# An antibody Fv against a TraJ-related protein

A helical arginine, set between acidic residues and a hydrophobic patch, distinguished the site examined on the TraJ-related protein of *Desulfotalea psychrophila*. The structures and binding effects described here, however plausible, were computed and not measured.

Target sequence: MVGKKVVRNRTLKAHVTLQEYELIVKKVDYTGLTQSEFIRRALLGKRIDSMEGRQSFLDLLKVNGDLGRLGGLFKFSLSGNSPTNFDPIELRRILKEIESTQKKLIPIINKMKDSLR

Starting Fv: VH: EVQLQESGPSLVKPSQTLSLTCSVTGDLVSQSPWSWIRKFPGNKLEYMGYISPLGNTEYHPSLKSRISITRDTSKNQYYLQLNSVTTEDTATYYCASDYRGVWGAGTTVTVSS VL: DIVLTQSPATLSVTPGDSVSLSCRASQSISKYLHWYQQKSHESPRLLIKYASTRESGIPSRFSGSGSGTDFTLSINSVETEDFGMYFCQQRVEEPITFGGGTKLEIK

Predicted complex (target, then binder):
């Protein structure tokens, strides 16, 4: 159901130099926020994340979920009547999933490295 | 306790796509590998393929060009699609939990004009 | 592909008899062989894992043995509920393959 609408009906102004304007617009672009939202967060001392940083965080959450599922798969593979009865098919499947997860991590690590302040 | 149940059409015409659904209870589709296995007339069993907890798939080499296994984790279901079927695809189709050795009851699909 | 050959194709026995079912692999599969039972109009039921480990809930009259290429499922004192199809399955490499089955029927 529809939540309560936020009403914003007050304006603050400041004049800036051309250099200040270009710098602010560039900073806004890095965040992916609207100019108004950026200004509100900056002036209210709220957290401002880069668009790249926010996406990287979401990507890491997905990889963490995948690792949890891999842990579950490994636990099920160990749930036989004896620990020495490892199923080669399940072991190979686990190793493939680990490799697949590592492949997902490399792009995330690279994005975070490229996301220099 | 894990239970699996197949559903879908019992008759499919040659050259069409066979589509089956497996409904899973007692475990999450995202937490285990899940497979499709079929039994031909004459009792020959064929392991068709599986989908992993991460959503990755592996298929029998003879089916690789026309098989697709997918899932919908919100419905706790996974699916078989087999394209371009012929009368040789007539079989009883089972969904199964690989490492548990637990199978559904099976659904018989006839491919006929 | 690893071919599993089951013999005999049909085995006719009287309840109370003890029987052995054979599964032979085309190459060594170590101990990675499972046995399934399938009765008419039922799903396959896992009996034995890894050649010799009985699945939970399976009666003790079922036992498995063998390694390498030659495997045996033994049923000590067959009961009327035991009649049906028996399949072996290898799990050492893909594609996973099954034997052709042995039909255990009442004499």
């Amino acid at each position: 159901m529809v939540g309560k609408k936020v009403v914003r009906n007050r304006t603050l102004k400041a004049h800036v130099t051309l250099q200040e304007y270009e710098l602010i617009v560039k900073k806004v672009d890095y965040t992916g926020l609207t100019q108004s939202e950026f200004i509100r967060r900056a002036l209210l001392g709220k957290r401002i994340d880069s668009m790249e940083g926010r996406q990287s965080f979401l990507d890491l959450l997905k990889v963490n979920g995948d690792l949890g599922r891999l842990g579950g798969l490994f636990k099920f593979s160990l749930s036989g009547n004896s620990p020495t009865n490892f199923d080669p098919i399940e072991l190979r499947r686990i190793l493939k999933e680990i490799e697949s997860t590592q492949k997902k991590l490399i792009p995330i690590i690279n994005k975070m490295k490229d996301s220099l302040r | 306790e894990v239970q699996l149940q197949e559903s879908g059409p019992s008759l499919v015409k040659p050259s069409q796509t066979l589509s089956l659904t497996c409904s899973v209870t007692g475990d999450l589709v995202s937490q285990s590998p899940w497979s499709w296995i079929r039994k031909f007339p004459g009792n020959k069993l064929e392991y068709m393929g599986y989908i992993s907890p991460l959503g990755n798939t592996e298929y029998h080499p003879s089916l690789k060009s026309r098989i697709s296994i997918t899932r919908d984790t919100s419905k706790n279901q996974y699916y078989l699609q087999l394209n371009s079927v012929t009368t040789e695809d007539t079989a009883t189709y089972y969904c199964a939990s690989d490492y548990r050795g637990v199978w559904g009851a099976g659904t018989t699909v006839t491919v006929s004009s | 592909d690893i071919v599993l050959t089951q013999s005999p194709a049909t085995l006719s026995v009287t309840p109370g008899d003890s029987v052995s079912l054979s599964c032979r692999a085309s190459q060594s599969i170590s101990k990675y062989l499972h046995w399934y039972q399938q009765k008419s109009h039922e799903s396959p039921r896992l009996l034995i894992k890894y050649a010799s480990t009985r699945e939970s809930g399976i009666p003790s009259r079922f036992s498995g043995s063998g390694s390498g290429t030659d495997f045996t499922l033994s049923i000590n004192s067959v009961e009327t509920e035991d009649f049906g199809m028996y399949f072996c399955q290898q799990r050492v490499e893909e594609p996973i393959t099954f034997g052709g089955g042995t039909k255990l029927e009442i004499k």

Binder residues carry the prefix H: (heavy chain) or L: (light chain), and target residues carry none. Numbering is sequential along each chain and follows no antibody scheme.

In the starting model the arginine, Arg93, formed salt bridges with H:Asp98 and L:Glu94, hydrogen-bonded to H:Tyr47 and lay against H:Tyr50. The heavy chain also covered Leu73, Phe76 and Glu97, while the light chain met the Thr84–Asp87 loop and the following helix. This design was the first reference, the running best against which each trial was judged.

## Trial 1: L:I96Y

L:Ile96 in CDR-L3 rested against Ile89. The predicted effect of L:I96Y on binding was strongly detrimental. The variant could not be placed reliably on the target, perhaps because a phenol ring was too large for this aliphatic contact.

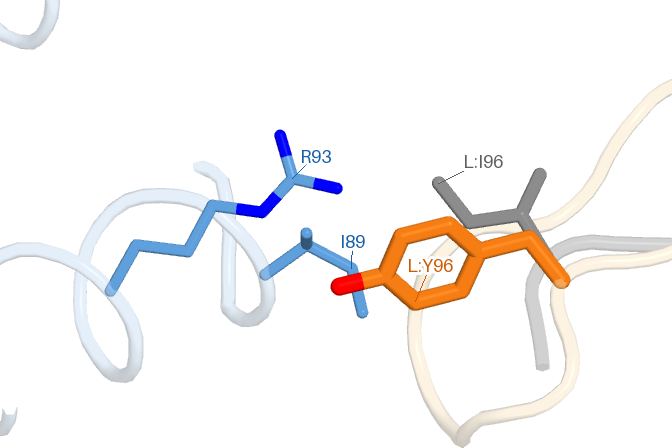
L:I96Y laid onto the reference pose near Ile89 and Arg93, with the old side chain gray, the new one orange and target residues blue. Each close-up shows one of several predicted models, with close polar atoms joined by dashes; some don't hold up in repeat predictions, and the text doesn't count them.

## Trial 2: H:S30N/H:P33V/H:Y99F/L:Y50P

H:Ser30 grazed Arg69, H:Pro33 touched Leu73, and H:Tyr99 lay against Phe76 and Glu90. L:Tyr50 contacted Asn85 and Asp87 and hydrogen-bonded to the Asn85 backbone. Predicted affinity improved after these mutations, and the variant became the reference.

H:Asn30 now packed against Arg69, H:Val33 retained Leu73, and H:Phe99 added Leu73 and Arg93. L:Pro50 made no persistent contact, while H:Glu58 and L:Glu94 gained salt bridges to Arg92. Better coverage of the hydrophobic patch may have helped, but this trial alone could not apportion credit.

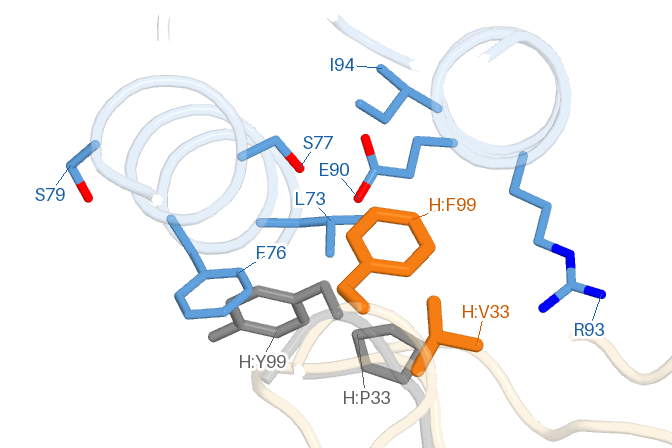
H:Y99F and H:P33V with target residues including Leu73, Phe76, Glu90 and Arg93.

## Trial 3: H:N30S/H:L54S/H:F99R/L:V92N

H:Asn30 touched Arg69, H:Leu54 met Asp66 and Glu97, and H:Phe99 spanned Leu73, Phe76, Glu90 and Arg93. L:Val92 only brushed Pro88 and Ile89. In modelled binding, the variant was impaired.

H:Ser30 lost Arg69, H:Ser54 hydrogen-bonded to Glu97, and L:Asn92 made a backbone hydrogen bond to Arg92. H:Arg99 kept only Glu90, now with a salt bridge. The new polar bonds apparently did not repay the lost packing.

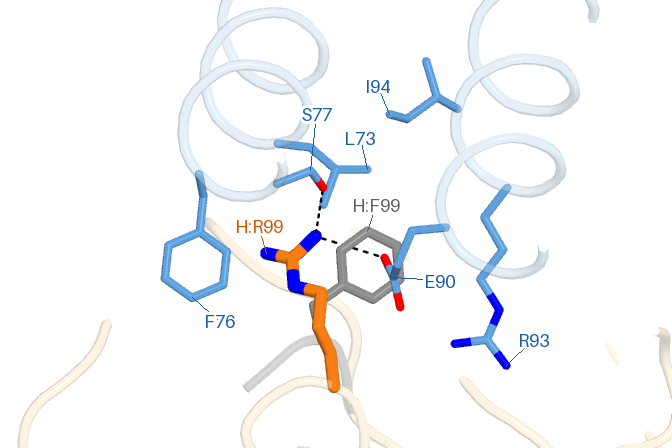
H:F99R among target residues including Leu73, Phe76, Glu90 and Arg93.

## Trial 4: L:V92N

L:Val92, in marginal contact with Pro88 and Ile89, was next changed alone. L:V92N was predicted to favor complex formation and was carried forward.

The asparagine merely grazed Pro88. L:Lys31 gained packing against Asn85, but light-chain contacts with Asp87 and Ile89 were lost, so the contacts did not explain the gain. A polar side chain may simply have suited this peripheral position.

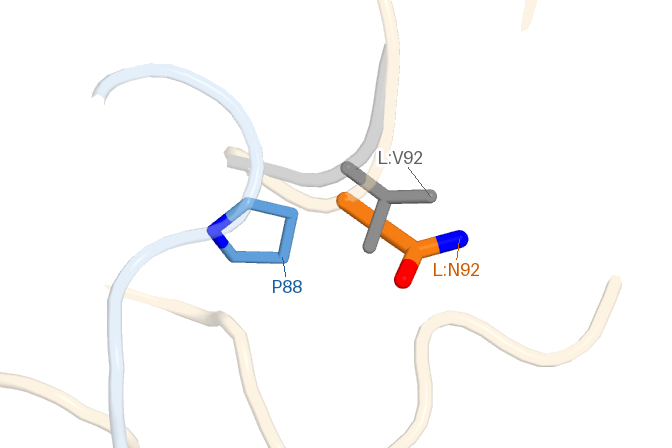
L:V92N beside Pro88.

## Trial 5: H:L54S

H:Leu54 in CDR-H2 packed against Asp66 and Glu97, with a backbone hydrogen bond to the latter. The H:L54S variant lost much of its computed affinity. No dependable binding geometry emerged, suggesting that serine was too small to replace leucine's packing. Why the same mutation was compatible with a defined pose in trial 3 remained unclear.

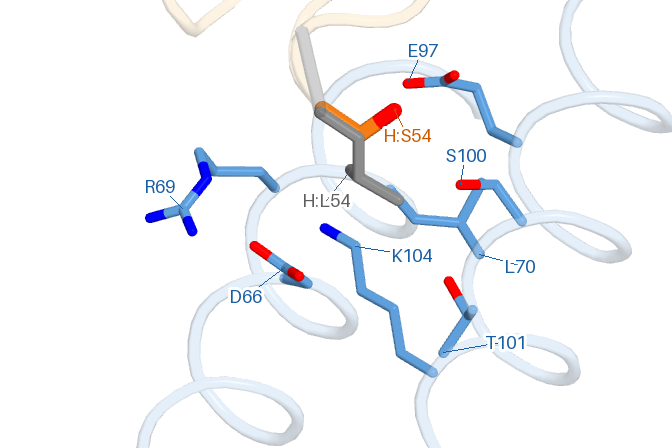
H:L54S laid onto the reference pose near Asp66, Leu70 and Glu97.

## Trial 6: L:R91G

L:Arg91 in CDR-L3 formed a salt bridge with Asp87 and lay against both it and Ile89. The modelled effect of L:R91G was severely detrimental.

Glycine offered only a main-chain hydrogen bond with Ile89. New bonds from L:His34 to Asp87 and from L:Lys49 to Glu90 did not compensate, probably because arginine had supplied both a complementary charge and a long packing surface.

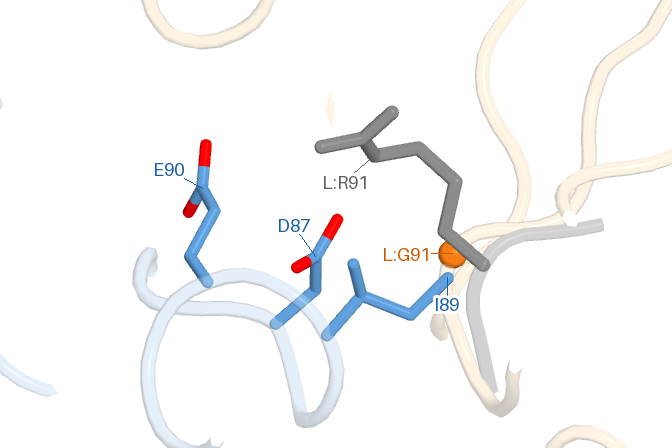
L:R91G with Asp87, Ile89 and Glu90.

## Trial 7: H:L54Y

Tyrosine replaced H:Leu54 at its contact with Asp66 and Glu97. Predicted affinity after H:L54Y was sharply reduced, and the complex could not be modelled with confidence. Taken with the serine result, this suggested a space suited to a medium-sized aliphatic side chain.

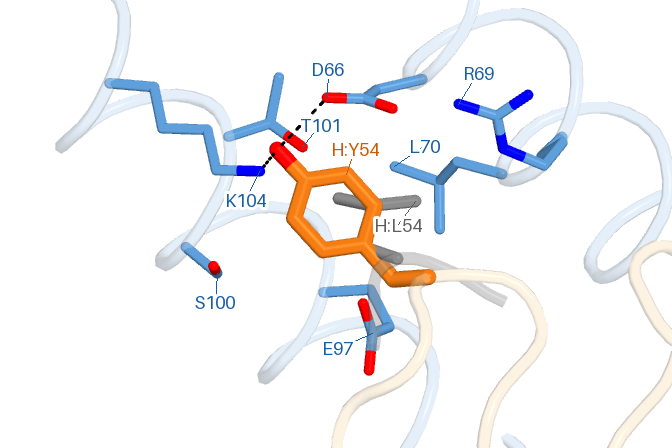
H:L54Y near Asp66, Leu70 and Glu97.

## Trial 8: H:S52T/H:P53T/H:F99T/L:P50V

In the reference, H:Ser52 hydrogen-bonded to Glu97, H:Pro53 touched Leu73 and L:Pro50 touched Asn85. H:Phe99 reached Leu73, Phe76, Ser77, Glu90, Arg93 and Ile94. In computed binding, the variant was greatly impaired.

H:Thr52 preserved the Glu97 bond, but H:Thr53 left Leu73, H:Thr99 retained only Glu90, and L:Val50 had no lasting contact. H:Val33 and H:Arg100 also lost Leu73 and Phe76, respectively. Uncovering the hydrophobic patch was a plausible cause, though no single mutation could be blamed.

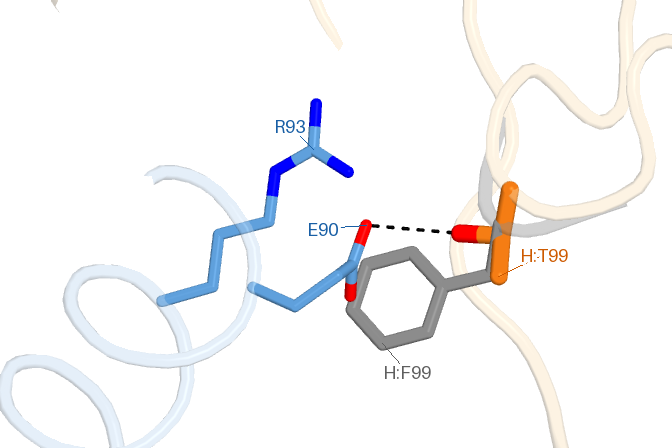
H:F99T near Glu90 and Arg93, with the reference binder laid onto the new pose.

## Trial 9: H:S32N

H:Ser32 in CDR-H1 made only glancing contact with Leu73. According to the prediction, H:S32N favored complex formation, and the variant became the reference. H:Asn32 packed against Phe76, so the longer side chain probably extended the binder's coverage of the hydrophobic patch.

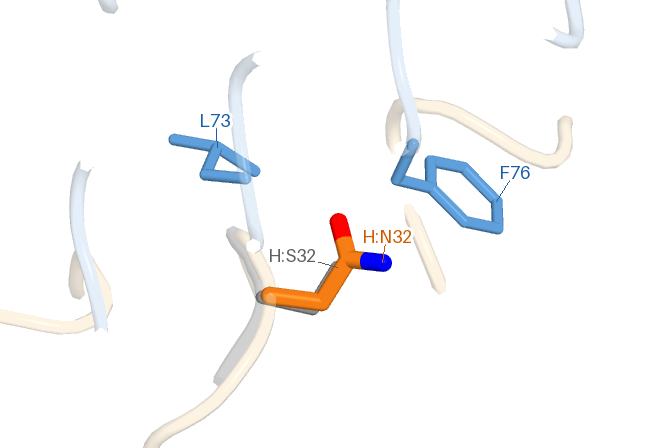
H:S32N with Leu73 and Phe76.

## Trial 10: L:K49S

The framework residue L:Lys49 scarcely reached Gly80. The L:K49S variant suffered a large loss of predicted affinity.

Serine made no consistent target contact, H:Phe99 lost Ser77, and L:Tyr32 gained Asp87. These small shifts did not account for the size of the loss, although the lysine may have supported neighboring loops.

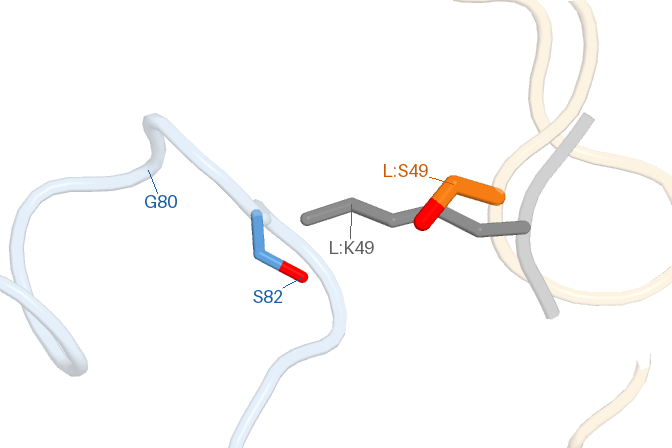
L:K49S near Gly80 and Ser82.

## Trial 11: H:V33P

H:Val33, which rested on Leu73, was returned to the starting proline. The computed effect of H:V33P on binding was highly detrimental.

Proline still touched Leu73, but H:Asn32 lost Phe76, H:Phe99 lost Arg93, and H:Leu54 lost its backbone bond to Glu97. The reversion isolated a benefit of valine in this background, possibly a loop conformation that positioned its neighbors better.

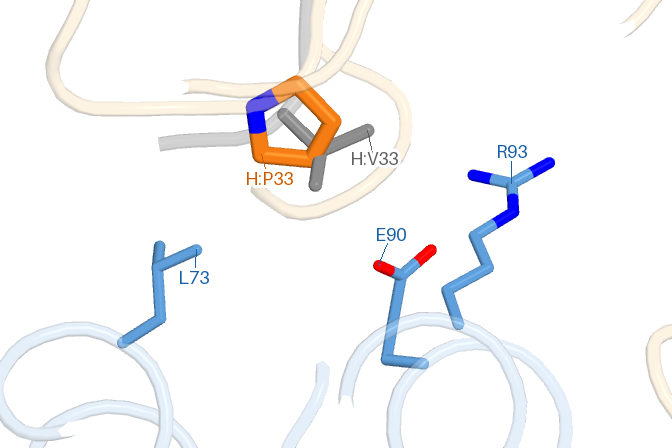
H:V33P with Leu73, Glu90 and Arg93.

## Trial 12: H:P53S/H:L54V/L:K31T/L:H34K

H:Pro53 contacted Leu73, H:Leu54 met Asp66 and Glu97, L:Lys31 hydrogen-bonded to Asn85, and L:His34 skimmed Asp87. Expected affinity after these mutations was greatly reduced. No credible pose was obtained. Shortening H:Leu54 may have contributed, given that position's sensitivity, but the effects were inseparable.

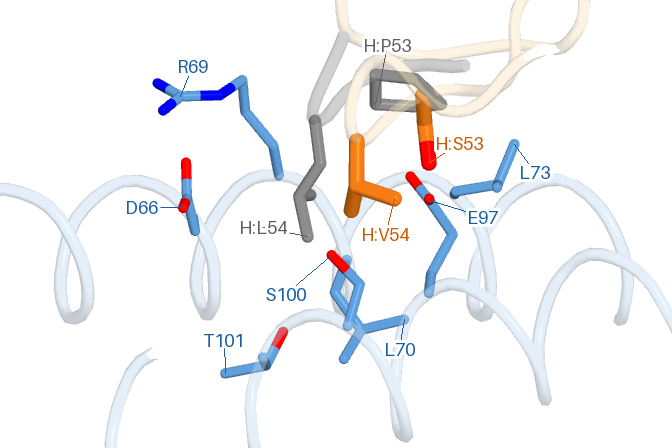
H:L54V and H:P53S laid onto the reference pose near Asp66, Leu73 and Glu97.

## Trial 13: H:P53Y

H:Pro53 in CDR-H2 lay against Leu73. In predicted binding, the H:P53Y variant was severely impaired.

Tyrosine kept Leu73, but CDR-H1 lost its packing against Arg69, Leu73 and Phe76, and L:Arg91 came close to the like-charged Arg93. The bulky ring may have wedged the adjacent loop away from the target.

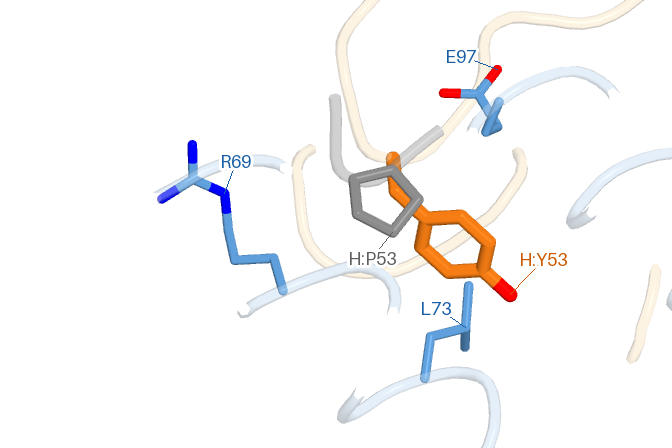
H:P53Y with Arg69, Leu73 and Glu97.

## Trial 14: H:N30R/H:S52T/H:L54F/L:K31N

H:Asn30 touched Arg69 and H:Leu54 touched Asp66 and Glu97, while H:Ser52 and L:Lys31 hydrogen-bonded to Glu97 and Asn85, respectively. The combination was predicted to strongly disfavor complex formation. Its placement on the target was uncertain, so repulsion between H:Arg30 and Arg69 and crowding by H:Phe54 remained conjectures.

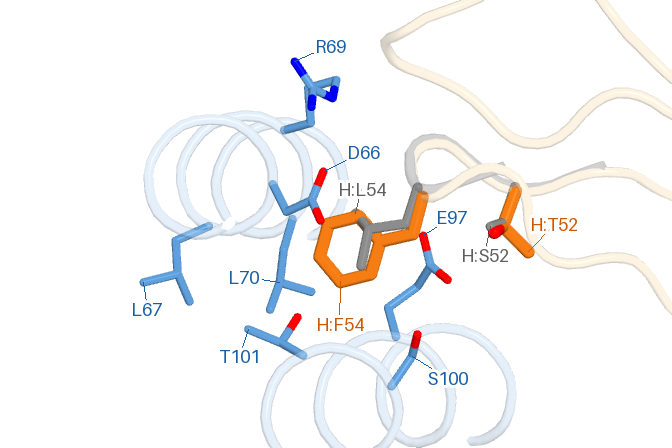
H:L54F and H:S52T laid onto the reference pose near Asp66, Leu70 and Glu97.

## Trial 15: H:F99Y

H:Phe99 in CDR-H3, which contacted Leu73, Phe76, Ser77, Glu90 and Arg93, was returned to tyrosine. The H:F99Y variant lost a great deal of modelled affinity.

Tyrosine retained all but Ser77. Elsewhere, CDR-H2 gained contacts with Arg69 and Leu70 but lost its backbone bond to Glu97, and L:Arg91 left Ile89. The added hydroxyl was probably difficult to accommodate between the target helices, which supported a contribution from phenylalanine in trial 2.

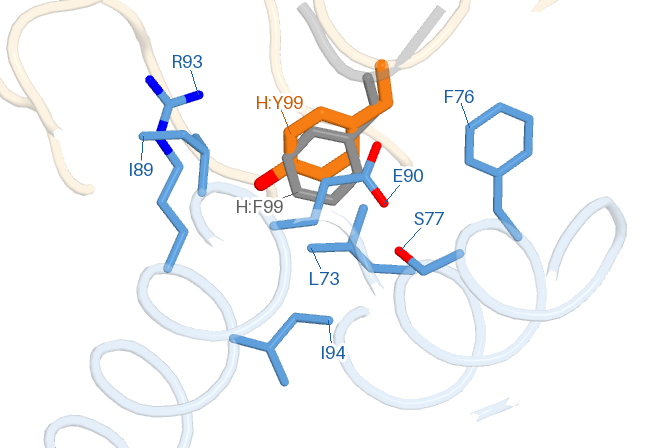
H:F99Y among target residues including Leu73, Phe76, Ser77 and Arg93.

## Trial 16: H:F99W/L:P50S/L:R91Y/L:N92F

H:Phe99 occupied the hydrophobic patch, L:Pro50 touched Asn85, L:Arg91 paired with Asp87, and the L:Asn92 backbone bonded to Arg92 in the current reference. The predicted effect of the mutations was strongly detrimental. No trustworthy complex resulted. An oversized indole and removal of the Asp87 salt bridge were both possible causes.

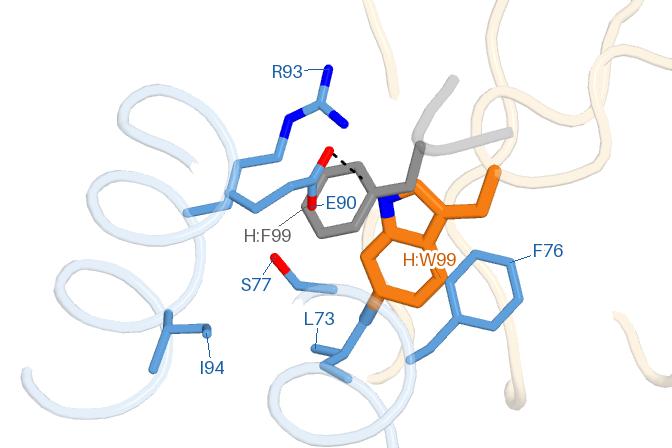
H:F99W near Leu73, Phe76, Glu90 and Arg93.

## Trial 17: H:Y50V/H:R100I/L:K31Q/L:E94V

H:Tyr50 lay against Arg93, H:Arg100 against Phe76 and L:Lys31 against Asn85, while L:Glu94 touched Ile89 and formed a salt bridge with Arg93. Computed affinity after these mutations fell steeply. The binder found no well-defined position, perhaps because Arg93 had lost an aromatic neighbor and a countercharge together, although neither change was tested alone.

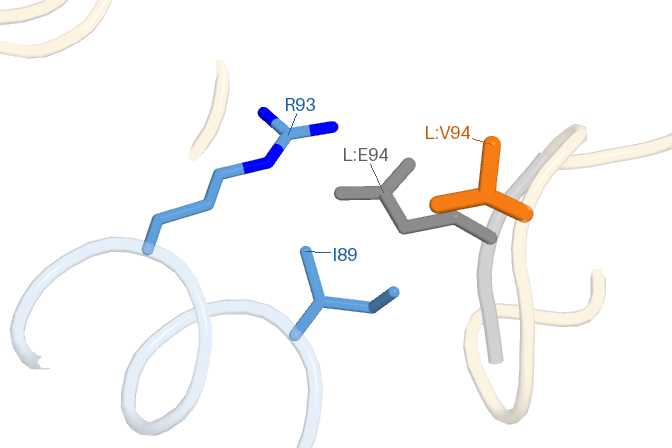
L:E94V laid onto the reference pose beside Ile89 and Arg93.

## Trial 18: H:F99R

Arginine replaced H:Phe99, which bridged the helix bearing Leu73 and Phe76 and the helix bearing Glu90 and Arg93. In modelled binding, the H:F99R variant was greatly impaired.

As in trial 3, arginine engaged only Glu90, forming a salt bridge. H:Asn32 also lost Phe76, and L:Lys31 lost its hydrogen bond to Asn85. An ion pair appeared to be a poor substitute for broad nonpolar packing.

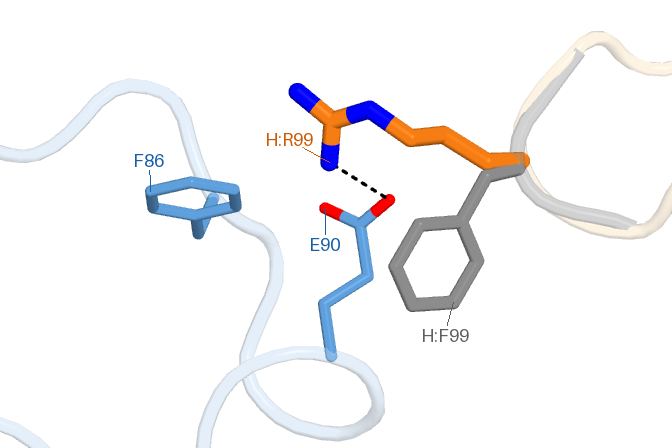
H:F99R near Phe86 and Glu90, with the reference binder laid onto the new pose.

## The final design: H:S30N/H:S32N/H:P33V/H:Y99F/L:Y50P/L:V92N

The best design was that of trial 9, which also carried the mutations of trials 2 and 4. It was predicted to bind far better than the starting Fv, and its interface was modelled with moderate confidence.

Final Fv: VH: EVQLQESGPSLVKPSQTLSLTCSVTGDLVNQNVWSWIRKFPGNKLEYMGYISPLGNTEYHPSLKSRISITRDTSKNQYYLQLNSVTTEDTATYYCASDFRGVWGAGTTVTVSS VL: DIVLTQSPATLSVTPGDSVSLSCRASQSISKYLHWYQQKSHESPRLLIKPASTRESGIPSRFSGSGSGTDFTLSINSVETEDFGMYFCQQRNEEPITFGGGTKLEIK

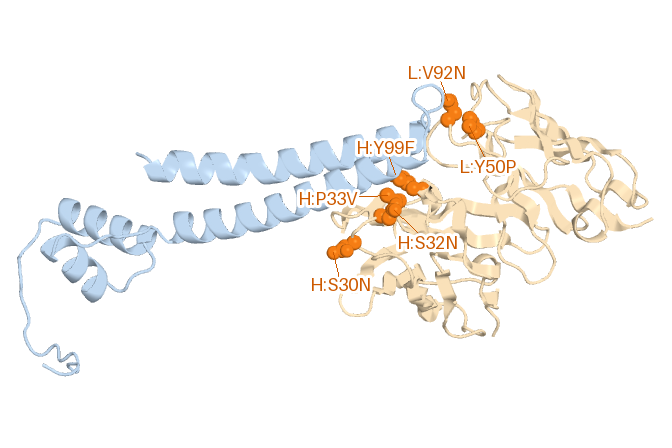
The final complex, with the target pale blue, the binder pale orange and side chains that differ from the start as orange spheres.

## What the target wants from a binder

The predictions favored close coverage of Leu73 and Phe76 by a nonpolar ring at H:Phe99, compact residues at H:Val33 and H:Pro53, and an amide at H:Asn32. They also favored medium-sized aliphatic side chains at H:Leu54 and L:Ile96, and a long cation at L:Arg91 opposite Asp87. L:Lys49 and L:Asn92 were preferred for reasons the contacts left unclear.

Around Arg93, the best model retained the aromatic H:Tyr47 and H:Tyr50 and the acidic H:Asp98 and L:Glu94. H:Ser52 and H:Asn56 supplied hydrogen bonds to Glu97, as L:Lys31 did to Asn85. None of these was tested individually.

The predictions disfavored tyrosine in place of H:Pro53, H:Leu54 or L:Ile96, proline in place of H:Val33, and truncation of H:Leu54, L:Lys49 or L:Arg91. At H:Phe99 they disfavored an added hydroxyl or a positive charge, even when that charge formed a new salt bridge.